Biochemist: The target is the ribonuclease VapC18 from Mycobacterium tuberculosis: MVFCVDTSAWHHAARPEVARRWLAALSADQIGICDHVRLEILYSANSATDYDALADELDGLARIPVGAETFTRACQVQRELAHVAGLHHRSVKIADLVIAAAAELSGTIVWHYDENYDRVAAITGQPTEWIVPRGTL

The starting design is a 71-residue minibinder: SDIEETIDIFYDLQPDESDDEAIQDFLEAAEDGDEDATRRDVKKAIKKSSKKLAKVLRSLYNMLLRNMRAQ

Structure prediction before any mutation:
Amino acid sequence: MVFCVDTSAWHHAARPEVARRWLAALSADQIGICDHVRLEILYSANSATDYDALADELDGLARIPVGAETFTRACQVQRELAHVAGLHHRSVKIADLVIAAAAELSGTIVWHYDENYDRVAAITGQPTEWIVPRGTL
Amino acid sequence: SDIEETIDIFYDLQPDESDDEAIQDFLEAAEDGDEDATRRDVKKAIKKSSKKLAKVLRSLYNMLLRNMRAQ
């Protein structure tokens, strides 16, 4: 397991410039997902049939655990952001803090299209990767 | 087509030869414009495929559905 996929990256997996990397990583069992991201993706389903098809796809990904230690680490990072000028603790969504903490604790790379992960990585030093270069979409 | 391009990507992953029938069945199902018939036939193709191919086919199927709805 190499990647912790964020919802922002999952939405771009079908793009021609991404699909090769996505399918290769999927076939090699390199993609993990936490329960929060799973719920966000399934929230977008248009019908019960669509929901079940998405759920079947996501069940093919490795599960990244979220527990008490994940929230403890998310709070630590939020506190460090609060100590940066300009109210930086308010600039990162709570979900992004939890997702980043889950990836950090599992030793995975956050795979994303969301600048908030750059702000988190400035605190934690954890690896993150834009699924396509920033500003190309 | 986008499907043909995606299938070329899949063949680059060197699938097991035992999956050839499942791949052909998926391609035939994907050419059908009827979402319900495509869904049923895709499920049959996935069921006969290896676990590795099944994950790929589910992802390809959901990509196909998103493209059909975006038109």
């Amino acid at each position: 397991m190499v990647f912790c996929v964020d919802t922002s990256a999952w939405h771009h997996a079908a793009r021609p410039e991404v699909a090769r990397r996505w399918l290769a990583a999927l076939s090699a069992d390199q993609i993990g997902i936490c329960d929060h991201v799973r719920l966000e993706i399934l929230y977008s389903a248009n019908s019960a049939t669509d929901y079940d098809a998405l759920a079947d796809e996501l069940d093919g990904l490795a599960r990244i655990p979220v527990g008490a230690e994940t929230f403890t680490r998310a709070c630590q990072v939020q506190r460090e952001l609060a100590h940066v000028a300009g109210l930086h603790h308010r600039s990162v969504k709570i979900a992004d803090l939890v997702i980043a903490a889950a990836a950090e604790l599992s030793g995975t790379i956050v795979w994303h299209y969301d600048e908030n992960y750059d702000r988190v990585a400035a605190i934690t030093g954890q690896p993150t990767e834009w699924i396509v270069p920033r500003g190309t979409l | 087509s986008d499907i043909e391009e995606t299938i070329d990507i899949f063949y680059d992953l060197q699938p097991d030869e035992s999956d050839d029938e499942a791949i052909q069945d998926f391609l035939e199902a994907a050419e059908d414009g009827d979402e319900d018939a495509t869904r049923r036939d895709v499920k049959k193709a996935i069921k006969k495929s290896s676990k590795k191919l099944a994950k790929v086919l589910r992802s390809l199927y959901n990509m196909l559905l998103r493209n059909m709805r975006a038109q």

Where does it sit?

Structural biologist: Every structure and outcome here is computed, not measured. Binder helices 1 and 4 cover a mostly helical site, where target W10, A14, W22, L23 and L26 offer nonpolar surface, and target R20, D29, D50 and E57 offer charges. Each trial is compared with the template, the best design so far.

Biochemist: Take K55→L with R69→H. K55 pairs with target D29 and hydrogen-bonds to the target's L26 backbone; R69 pairs with target D50.

Structural biologist: Predicted binding is reduced. L55 still rests against target L26 and G60, but that hydrogen bond and both salt bridges disappear, which probably explains the drop.

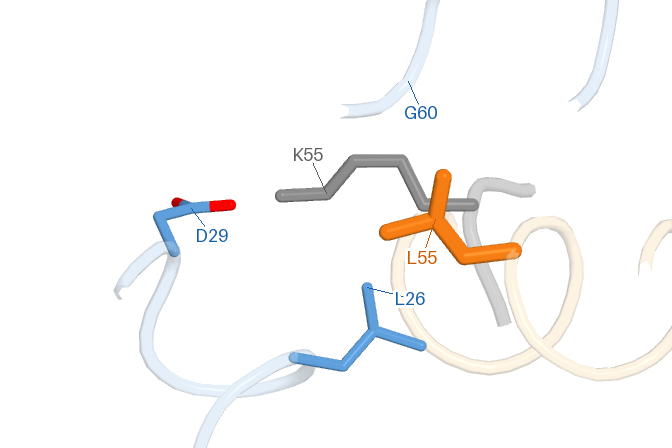
Binder K55→L beside target L26, D29 and G60, with the old side chain gray, the new one orange and target residues blue. In every panel, a dashed line is a polar contact in that particular model; the text goes by what most predictions agree on, which may be fewer bonds.

Biochemist: What about S59→T, N62→Q and M68→I? S59 hydrogen-bonds to target W22 and E57, and N62 to target E57 and the A53 backbone. M68 has no lasting contact.

Structural biologist: Computed binding goes down sharply. The binder cannot be placed reliably, so contacts cannot tell us which substitution is responsible.

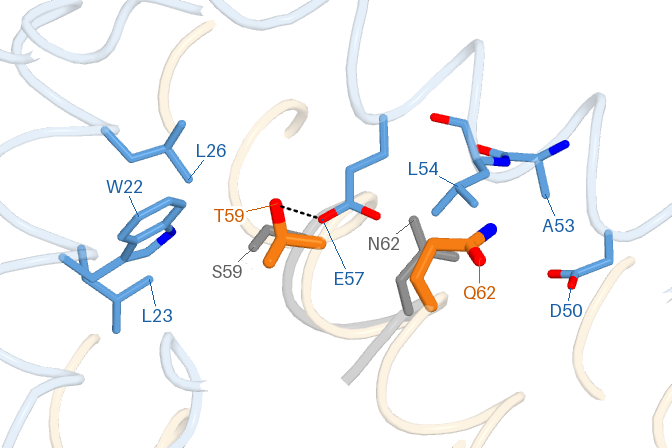
Binder N62→Q and S59→T near target W22, A53 and E57.

Biochemist: And K52→S with S59→R? K52 leans on target S27, while S59 links target W22 and E57.

Structural biologist: Predicted binding is essentially unchanged, so the template stays. S52 hydrogen-bonds to the target's S27 backbone, and R59 forms a salt bridge with target E57, perhaps offsetting the lost hydrogen bond to W22.

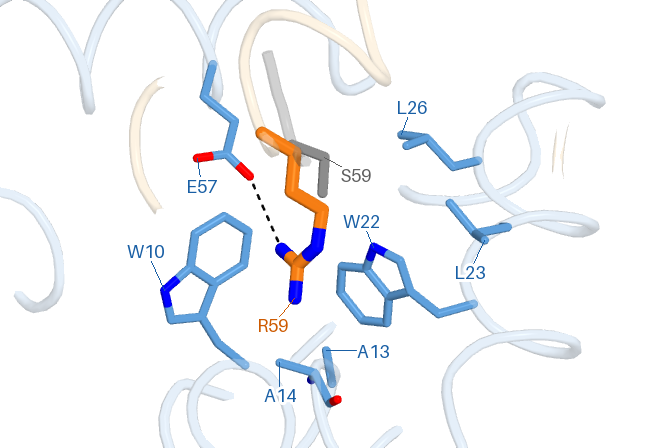
Binder S59→R with target W22, E57 and their neighbors.

Biochemist: Binder R66 lies against target W10. What does R66→W do?

Structural biologist: That design is predicted to bind more weakly. W66 meets target N46 instead, the binder shifts, and S59 loses its hydrogen bond to target W22. The rigid ring may not fit where flexible arginine does.

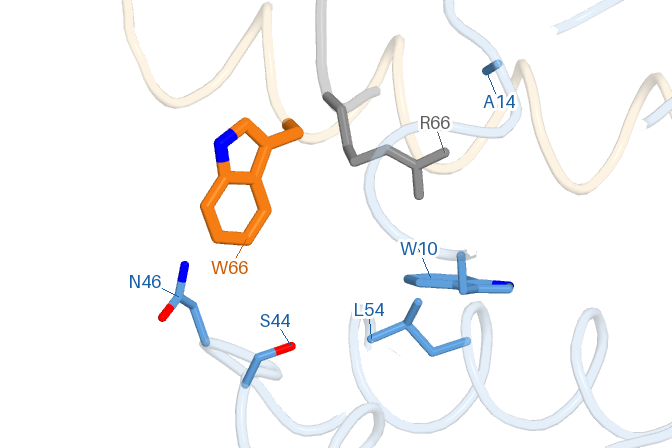
Binder R66→W near target W10, A14 and N46.

Biochemist: How about D2→N, T6→V and V56→I? D2 has no stable contact, T6 grazes target L23, and V56 brushes target L23, L26 and S27.

Structural biologist: Computed binding goes up, and this becomes the template. N2 meets target P16, V6 meets target A19, and I56 settles against target L26 and S27. Fuller nonpolar packing probably helps, though no single substitution can take the credit.

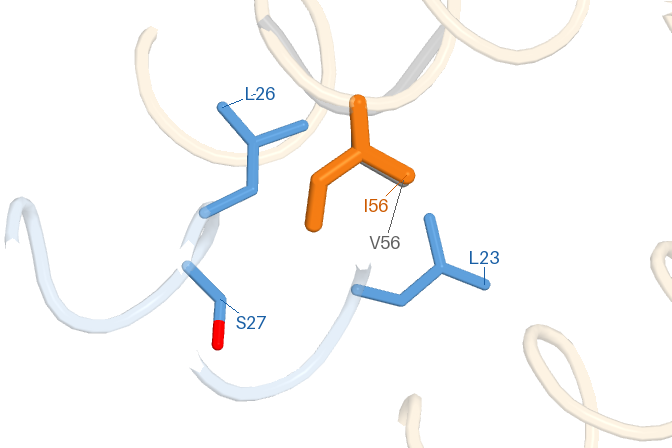
Binder V56→I beside target L23, L26 and S27.

Biochemist: Next is N62→T. The asparagine touches target A53 and L54, and hydrogen-bonds to target E57 and the A53 backbone.

Structural biologist: Predicted binding is stronger, so T62 is carried forward. It gives up the backbone bond, keeps the bond to target E57, and nestles against A53, L54 and E57. Threonine's hydroxyl and methyl groups seem suited to this partly polar, partly nonpolar spot.

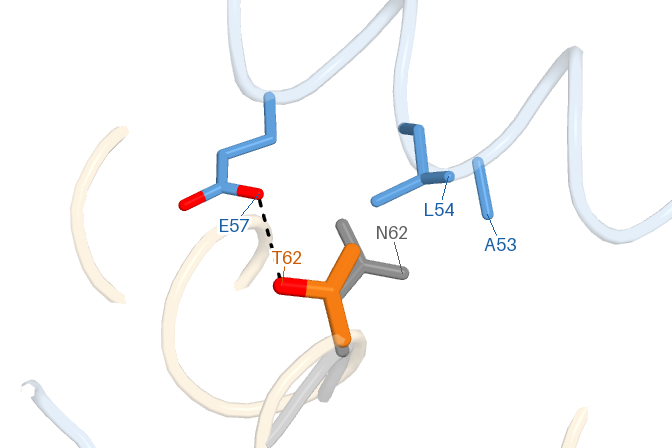
Binder N62→T with target A53, L54 and E57.

Biochemist: R66 still rests on target W10. What happens with R66→Y?

Structural biologist: It is inferior by the score. Tyrosine leaves target W10 and only skims A14. As with tryptophan, a ring apparently cannot reproduce the packing of arginine's long chain.

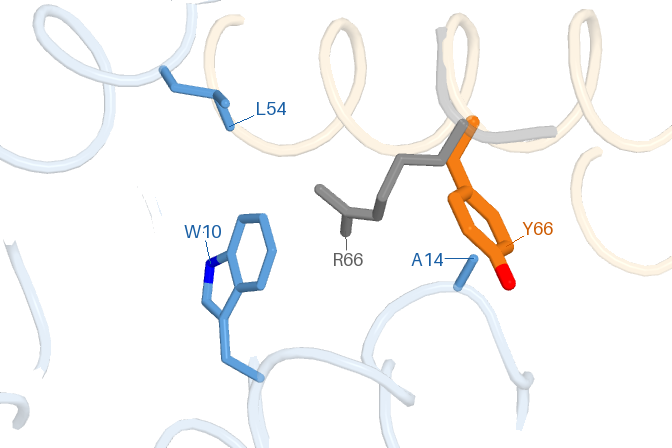
Binder R66→Y near target W10, A14 and L54.

Biochemist: And R69→H alone, at the salt bridge to target D50?

Structural biologist: Computed binding holds about level, and the template keeps arginine. H69 hydrogen-bonds to target D50, which may be enough. This casts suspicion on K55→L in the first trial, although the template differed and histidine lost its partner there.

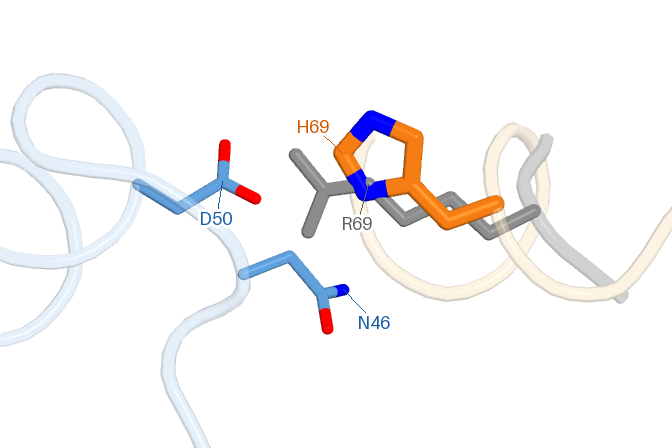
Binder R69→H beside target N46 and D50.

Biochemist: What of E4→R, on helix 1, where the glutamate makes no persistent target contact?

Structural biologist: There is no real change in predicted binding, and E4 stays. Arginine finds no partner either, presumably why reversing the charge matters so little.

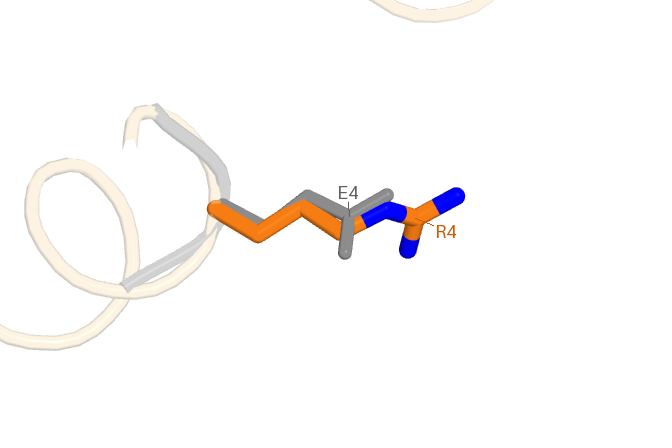
Binder E4→R, with no target residue close enough to draw.

Biochemist: Consider Y61→F with R66→L. Y61 contacts target A53, and R66 contacts target W10.

Structural biologist: Predicted binding is weaker. F61 loses touch with the target, and L66 only brushes target A14. Either loss could matter, but this replacement of R66 again gives up target W10.

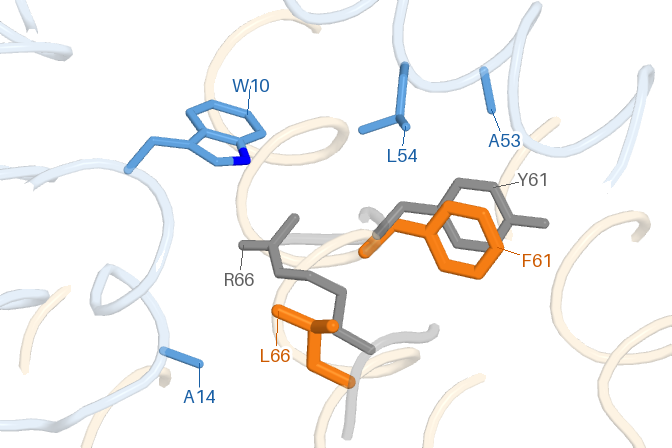
Binder R66→L and Y61→F near target W10, A14, A53 and L54.

Biochemist: Now I9→E, K55→Y and M63→Y. I9 lies against target P16, A19 and R20; K55 engages target L26, D29 and G60; M63 covers target A13 and A14.

Structural biologist: The design is predicted to bind far more weakly. No dependable pose emerges, so contacts offer no explanation. Charge on a nonpolar patch, a lost salt bridge and crowding by tyrosine are all possible causes.

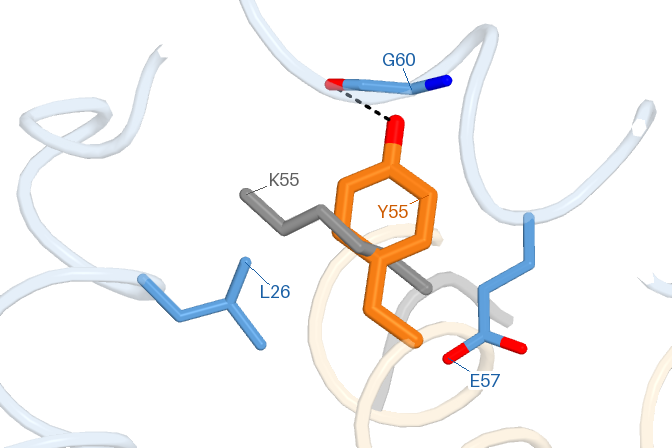
Binder K55→Y near target L26, E57 and G60, with the old binder laid onto the new pose.

Biochemist: What about I9→D, R58→Y and S59→Y? I9 has those same partners, R58 lies along target D56 and E57, and S59 bonds to target W22 and E57.

Structural biologist: Computed binding falls steeply. D9 scarcely reaches target R20, Y58 keeps arginine's neighbors, and Y59 presses against target A13, W22 and L23. The binder shifts, and helix 1 loses contacts with target P16. Both trials placing an acid at position 9 fare badly, suggesting a need for nonpolar packing, though neither isolates it.

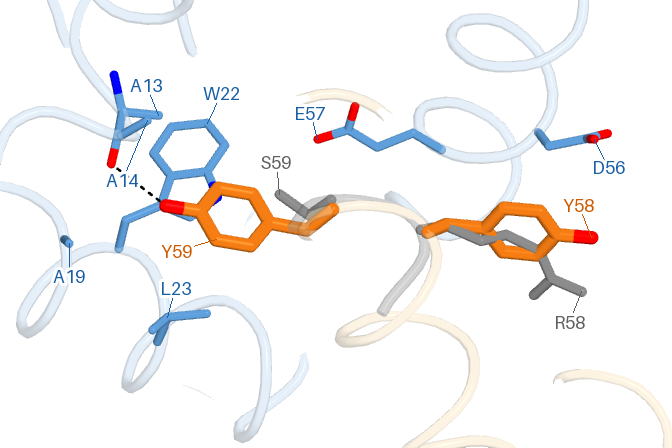
Binder S59→Y and R58→Y among target A13, W22, L23, D56 and E57.

Biochemist: And E5→W with L13→M? E5 touches target P16, and L13 touches target L23.

Structural biologist: Predicted binding is slightly improved, and both enter the template. W5 spans target P16 and A19, while M13 has no steady partner. Binder I9 and I56 gain target L23, but N2 and V6 lose contacts. That trade may explain why the gain is small.

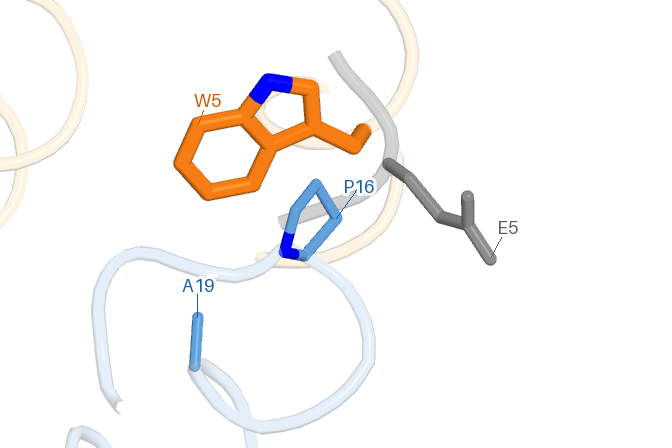
Binder E5→W beside target P16 and A19.

Biochemist: What about M13→L with M63→L? M13 has no regular contact, while M63 now sits among target A13, A14, A19, W22 and L23.

Structural biologist: Predicted binding is greatly reduced. L63 keeps target A13, A14 and L23 but misses A19 and W22, and L13 merely grazes target S27. Earlier templates tolerate L13, so M63→L is the likelier cause: branched leucine may lack methionine's reach.

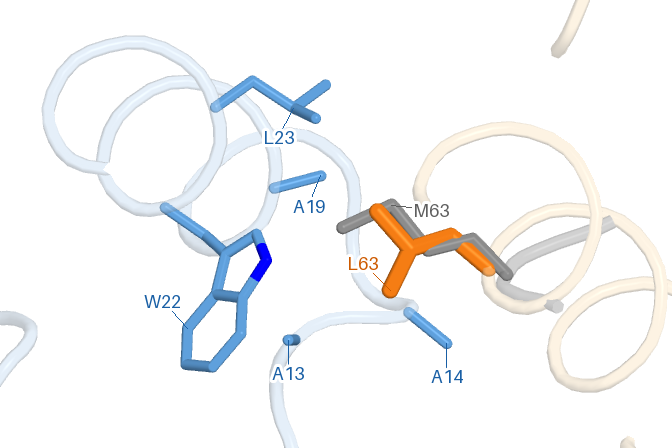
Binder M63→L among target A13, A14, A19, W22 and L23.

Biochemist: Which design is best overall?

Structural biologist: The one carrying D2→N, E5→W, T6→V, L13→M, V56→I and N62→T. It is predicted to bind far more tightly than the start, with a confidently modelled interface: SNIEWVIDIFYDMQPDESDDEAIQDFLEAAEDGDEDATRRDVKKAIKKSSKKLAKILRSLYTMLLRNMRAQ

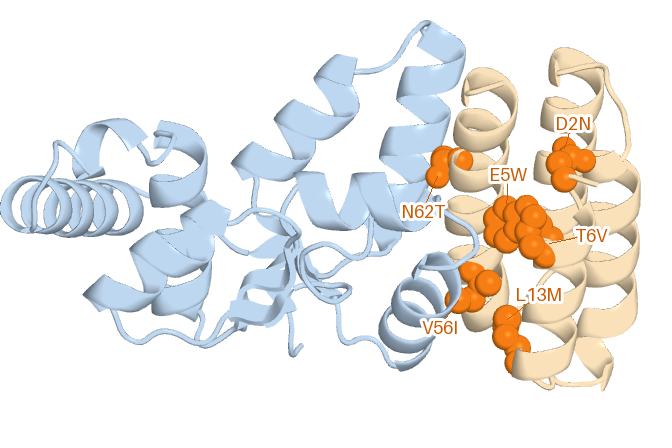
The final complex, with the target pale blue, the binder pale orange and side chains that differ from the start as orange spheres.

Biochemist: So what does this target want from a binder?

Structural biologist: The predictions favor close nonpolar packing bordered by polar partners, mostly from binder helix 4. That means flexible methionine at 63 reaching target W22, isoleucine at 56 against target L23 and L26, and arginine at 66 along target W10. Small hydroxyl side chains at 59 and 62 suit target E57, with T62 the only gain traced to a single substitution. On helix 1, they favor nonpolar side chains at 5 and 9, over target P16, A19 and L23. Binder D12, K55 and R69 complement target R20, D29 and D50, respectively, although histidine serves about as well at 69.

The predictions argue against aromatic rings at 66. Less certainly, since these come bundled with other substitutions, they disfavor acids at 9, leucine at 66, and replacing K55 or M63.